# Replacements in a minibinder against a bacterial pyridoxamine 5'-phosphate oxidase domain protein

The target is a bacterial pyridoxamine 5'-phosphate oxidase N-terminal domain-containing protein.

Target sequence: MPLSPDVRALLEEPNFAHLATLMPDGSPHSAPVWVGVEGDRILIATGDGSLKGKNTKRDPRVSLSVVAMDNPYREAQLRGRVVERRPDPKLEVIDRISRKYTGKEFSMRGNPEQRVVLVIEVERARYTVLPFRHALPKHG

Starting binder sequence: MTDKQAYFELMGTANYLEDLLDEAPDPEEKRGYADDALEIQKEIIEEVPNSGITRTGGQAIESVLEEHGVEPSPEALRKLDEALNA

Computed backbone of the complex, before any changes:
Amino acid sequence: MPLSPDVRALLEEPNFAHLATLMPDGSPHSAPVWVGVEGDRILIATGDGSLKGKNTKRDPRVSLSVVAMDNPYREAQLRGRVVERRPDPKLEVIDRISRKYTGKEFSMRGNPEQRVVLVIEVERARYTVLPFRHALPKHG
Amino acid sequence: MTDKQAYFELMGTANYLEDLLDEAPDPEEKRGYADDALEIQKEIIEEVPNSGITRTGGQAIESVLEEHGVEPSPEALRKLDEALNA
Repeated sequence: MPLSPDVRALLEEPNFAHLATLMPDGSPHSAPVWVGVEGDRILIATGDGSLKGKNTKRDPRVSLSVVAMDNPYREAQLRGRVVERRPDPKLEVIDRISRKYTGKEFSMRGNPEQRVVLVIEVERARYTVLPFRHALPKHG
Repeated sequence: MTDKQAYFELMGTANYLEDLLDEAPDPEEKRGYADDALEIQKEIIEEVPNSGITRTGGQAIESVLEEHGVEPSPEALRKLDEALNA
């Protein structure tokens, strides 16, 4: 489905997304991940044999929860599925995503032949902004 | 690099380290990935002080290693310890 401007903005900003996948027994697993955007699809770089890689190969259904780093009351709830598993052996996609979050190429080069990009089609999306302030830790 | 960028890199390293440890069946390969993660942490804290959110990011790497039962090489641990105490 097309991404609304508000959902797109959350995904394009350097926010953690919390990816939920299904374990072999059907129970949920959830972990924070970096995301990229390509058209109306969400990109997650991972290892083909990682837990999230194996889970989505067996069952492509996923959900994402995104909370803005600068406002924890600005959020999106997304449901969808992995529709493509794109090899990234030159680390080009993860480097582009890394530049969004860290300002530089991804530092951990690992086992690049096992790198895959999960391409996620969004099937349902909800964007919410509550009019609250949150106390954040001071830096420095 | 800013404190926030360093935190993102440390957390991204911890998450990817966990992916690699899930994939690797060989203890020596796991140690190699652990050593790589510690080297990345060392380089970051040499640029950005190990305090506040950068300490939290480093603790995430440590937690992944503990949960997977992987011990880095003595040399990698020593190098990181030197950087933490600099």

Every structure and outcome here comes from computer prediction, and none is a laboratory measurement.

1. The starting binder is the first reference, and this mutant gives it the replacements E9Q and E29N. On helix 1, E9 contacts target T102, forms a salt bridge with K104 and hydrogen-bonds to S107; on helix 2, E29 grazes target N111. Predicted affinity decreases, so both are dropped. The mutant cannot be placed reliably. Losing the salt bridge is a plausible cause, though the two effects cannot be separated.

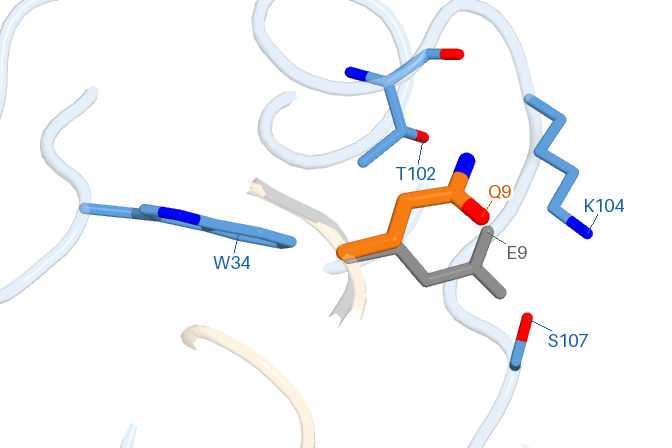
E9Q, overlaid on the reference pose, near target W34, T102, K104 and S107, with the old side chain gray, the new one orange and target residues blue. Only one of the repeated predictions is pictured each time, with dashes for its possible hydrogen bonds; the text counts only contacts that most of the models share.

2. Y16M and D22E both alter helix 1. Y16 lies against target F106, M108 and R115 and hydrogen-bonds to R115, while D22 touches target S50 and bonds to the L51 backbone. The pair underperforms badly in silico and is discarded. No dependable binding mode emerges, perhaps because methionine lacks tyrosine's ring and hydroxyl.

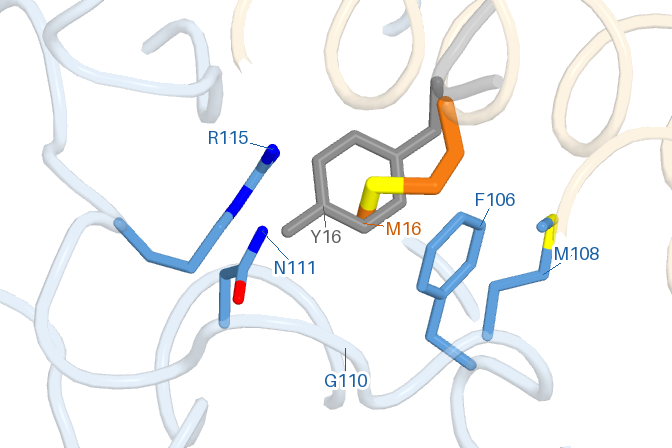
Y16M with target F106, M108, G110, N111 and R115.

3. Next, D22E is paired with L77Q. D22 sits by target S50 and L51, whereas L77, on helix 4, has no lasting contact with the target. Predicted affinity increases greatly, and this mutant becomes the reference. E22 keeps the backbone hydrogen bond and now also rests against L51. Its extra length may suit the gap, although L77Q could contribute indirectly. The result points to Y16M as the likelier problem in mutant 2.

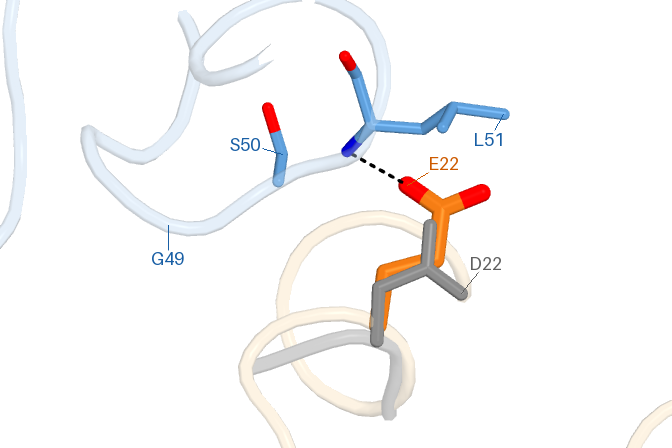
D22E with target G49, S50 and L51.

4. E22F comes with I53V. E22 contacts target S50 and L51, while I53, on helix 3, makes no consistent target contact. Together they are expected to hurt severely, and neither is kept. The binder's position becomes uncertain. Phenylalanine cannot hydrogen-bond to the L51 backbone, but I53V might also disturb the binder's fold.

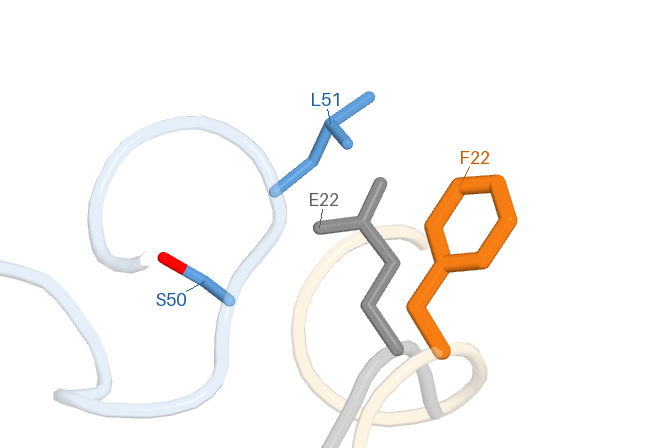
E22F with target S50 and L51.

5. T13I changes a helix 1 residue that only brushes target F106 and M108. This mutant outperforms the reference in silico and takes its place. I13 settles against F106, a natural partner for a hydrophobic side chain. Binder D19 also gains a hydrogen bond to the target G47 backbone and a salt bridge with R115, and binder E23 bonds to the target D48 backbone, suggesting that the whole helix seats better.

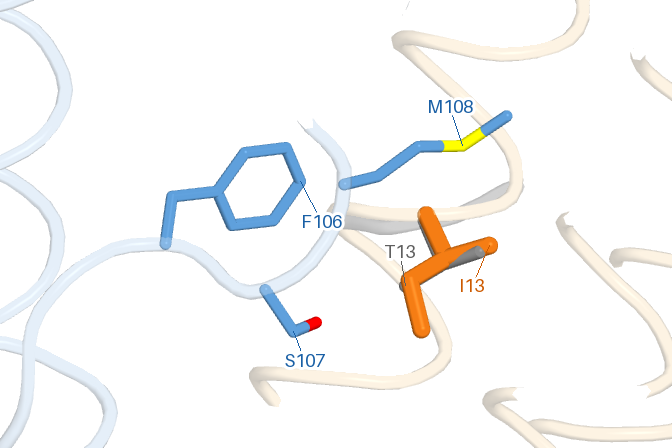
T13I with target F106, S107 and M108.

6. L20T replaces a helix 1 leucine that rests on target M108, G110 and N111. Predicted affinity is essentially unchanged, and L20 stays. T20 only skims target N111 and R115, and some contacts elsewhere lapse. However, binder I13 reaches target M108 and binder Y16 bonds to the target G110 backbone, which may compensate.

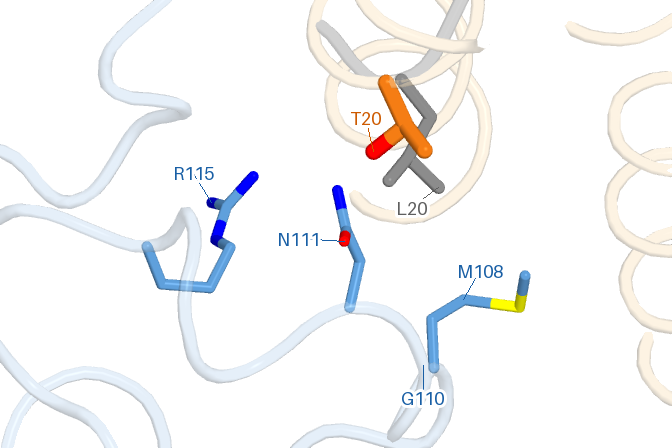
L20T with target M108, G110, N111 and R115.

7. In helix 1, N15 hydrogen-bonds to the backbone of target P32, and this mutant carries N15D. The replacement is expected to hurt and is set aside. D15 forms a salt bridge with target K52 instead. Aspartate lacks asparagine's hydrogen-bond donor, and the new charge pair apparently does not make up for it.

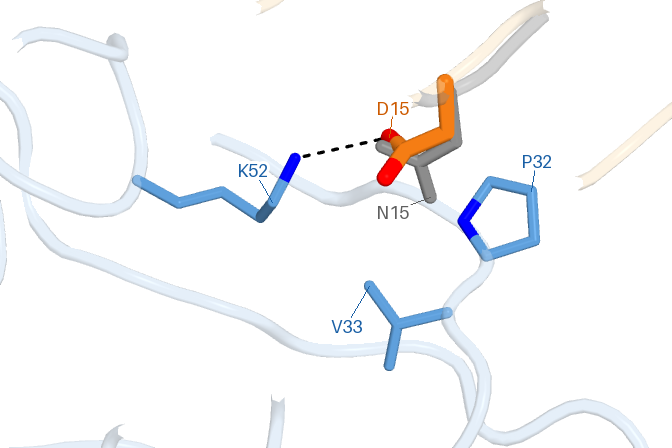
N15D with target P32, V33 and K52.

8. Q5L alters the start of helix 1, where Q5 touches target T102 and hydrogen-bonds to its backbone. Predicted affinity falls, so Q5 remains. Leucine still touches T102 but cannot form the bond, which probably matters more here than hydrophobic surface. Binder E23 also loses contact with target Q114.

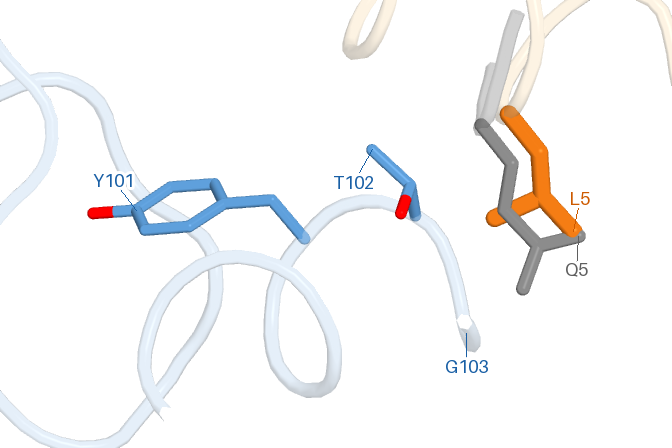
Q5L with target Y101, T102 and G103.

9. E23H and Y33N arrive together. E23, on helix 1, contacts target G47, G49 and Q114 and bonds to the D48 and G49 backbone; Y33, on helix 2, lies over target G110. In silico, the mutant underperforms by a wide margin and is dropped. Its placement is unreliable. Histidine may fit the loop's backbone less well than a carboxylate, and asparagine offers less surface than tyrosine, so either could be responsible.

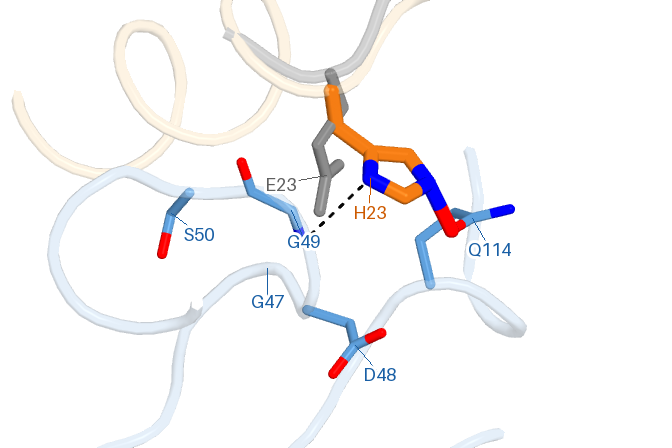
E23H with target G47, D48, G49, S50 and Q114.

10. D36N removes a charge from helix 2, where D36 has only slight contact with target M108. This is expected to hurt, and the reference stands. N36 touches M108 just as lightly, so the contacts do not explain the result.

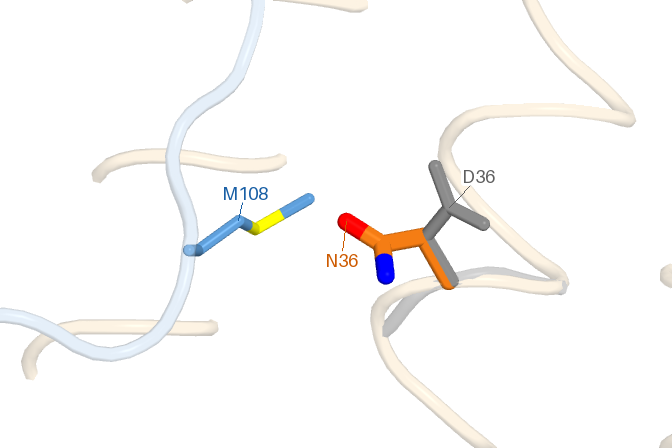
D36N with target M108.

11. Y33S acts alone on the binder tyrosine that covers target G110. Predicted affinity decreases sharply, and the mutant is rejected. The model finds no convincing arrangement for the complex. Glycine leaves the backbone exposed for a flat ring to lie against, and serine is probably too small to substitute.

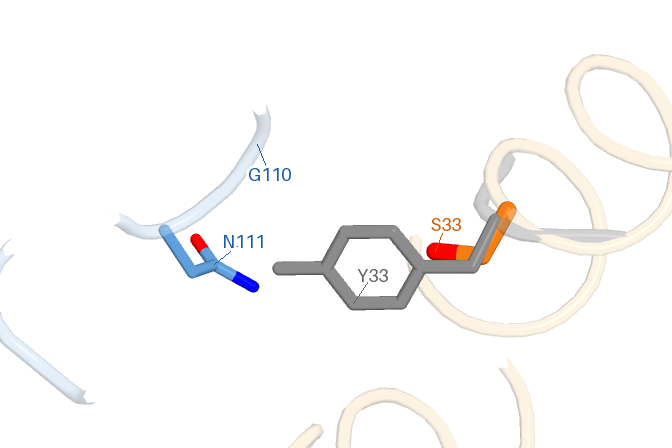
Y33S with target G110 and N111.

12. Y7V and N15V place two valines in helix 1. Y7 contacts target F16, and N15 bonds to the target P32 backbone. The pair is expected to hurt greatly and is not retained. No trustworthy complex results. An aromatic contact and a hydrogen bond are removed at once, and valine is poorly suited to helices, so the cause remains open.

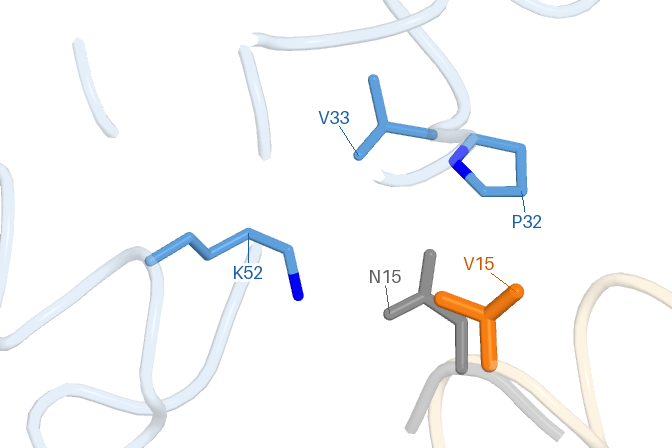
N15V with target P32, V33 and K52.

13. D19Y changes a helix 1 aspartate that bonds to target T46 and the G47 backbone, touches S50, and forms salt bridges with K52 and R115. The mutant strongly underperforms in silico, so D19 stays. The binder no longer has a well-defined position. A bulky, neutral ring probably cannot fit or satisfy this positively charged site.

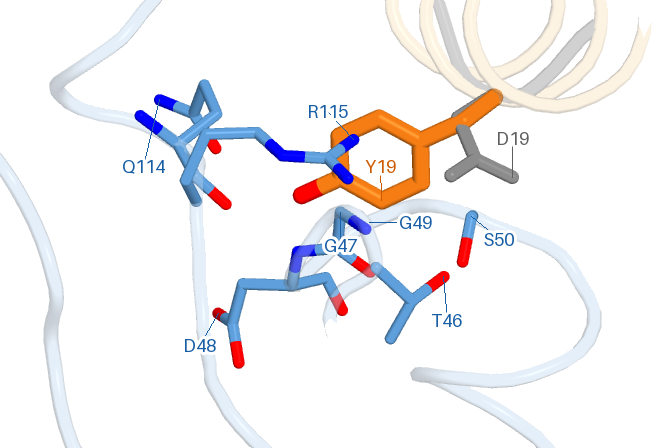
D19Y, overlaid on the reference pose, near target T46, G47, D48, G49, S50, Q114 and R115.

14. A37F enlarges a helix 2 residue that just reaches target M108. Predicted affinity decreases steeply, and the replacement is dropped. F37 does press against M108, but binder L20 loses target M108, G110 and N111. Since mutant 6 tolerates a similar loss, crowding by the ring may be the larger problem.

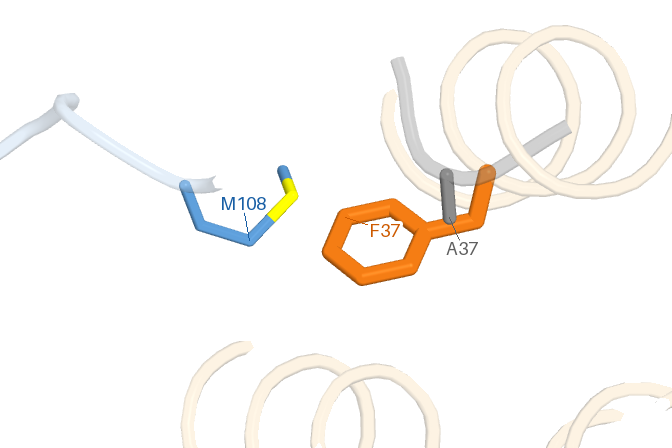
A37F with target M108.

15. A37P changes the same binder alanine beside target M108. It is expected to hurt, though less than phenylalanine, and A37 remains. P37 contacts M108 more fully, while binder L20 again loses target M108 and G110. Proline may distort the helix, and both results suggest that this spot suits a small, helix-friendly residue.

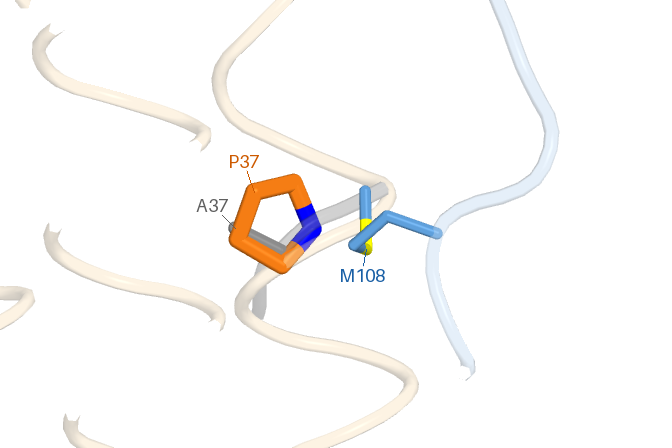
A37P with target M108.

16. Y33R puts arginine in place of the binder ring over target G110. This mutant underperforms heavily in silico and is discarded. R33 hydrogen-bonds to target N111 instead, and binder D19 loses its links to target G47 and R115, with binder E23 taking up the R115 salt bridge. As with serine, the missing ring seems important.

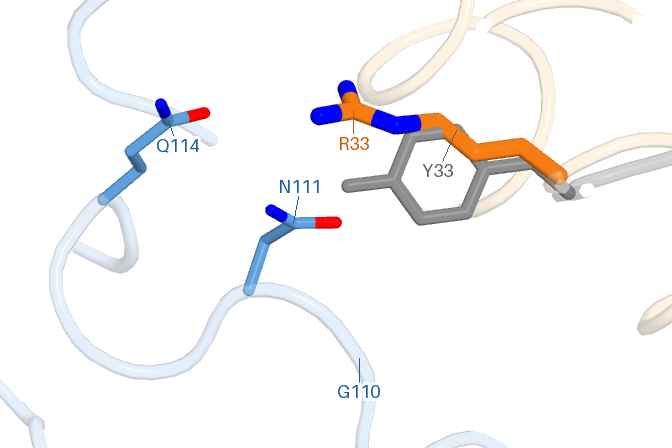
Y33R with target G110, N111 and Q114.

17. F8A trims a helix 1 phenylalanine that contacts target P14, F16, M69 and Y101. Predicted affinity increases, making this mutant the reference. A8 retains only F16 and Y101. The contacts alone do not explain the gain, but the larger ring may have been a tight fit.

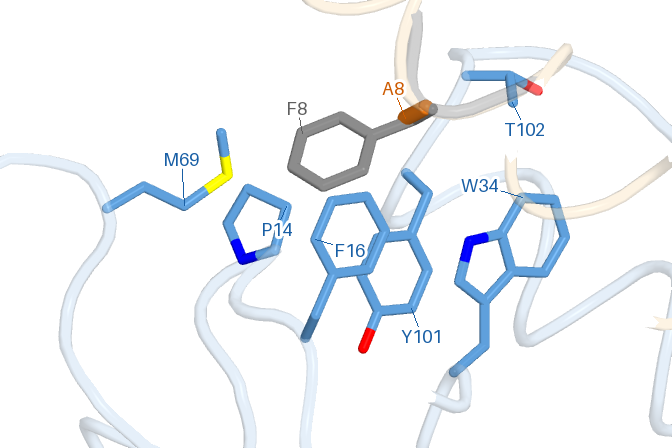
F8A with target P14, F16, W34, M69, Y101 and T102.

The best design carries F8A, T13I, D22E and L77Q. It far outperforms the starting binder in silico, and its interface is predicted with confidence.

Final binder sequence: MTDKQAYAELMGIANYLEDLLEEAPDPEEKRGYADDALEIQKEIIEEVPNSGITRTGGQAIESVLEEHGVEPSPEAQRKLDEALNA

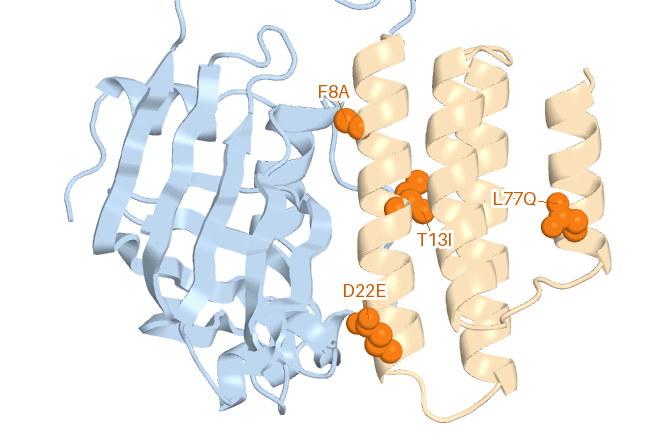
The final complex, with the target pale blue, the binder pale orange and side chains that differ from the start as orange spheres.

The predictions favor a binder whose helix 1 carries most of the interface, with polar groups matched to the target's backbone and charges. Binder D19 supplies a compact acid for target K52 and R115, while the amides of binder Q5 and N15 bond to the backbone of target T102 and P32. Glutamates at binder positions 9, 22 and 23 also appear suitable, facing target K104, L51 and the G47–S50 loop respectively, although they change only in paired replacements.

Along the target's F106–N111 loop, the predictions favor a hydrophobic residue at binder position 13 and tyrosine at 33, and probably tyrosine at 16. Alanine is preferred at binder positions 8 and 37 and aspartate at 36, while position 20 tolerates threonine. They disfavor trading backbone hydrogen bonds for hydrophobic contact or a new salt bridge, removing the ring at 33, adding bulk at 19 or 37, and putting proline at 37.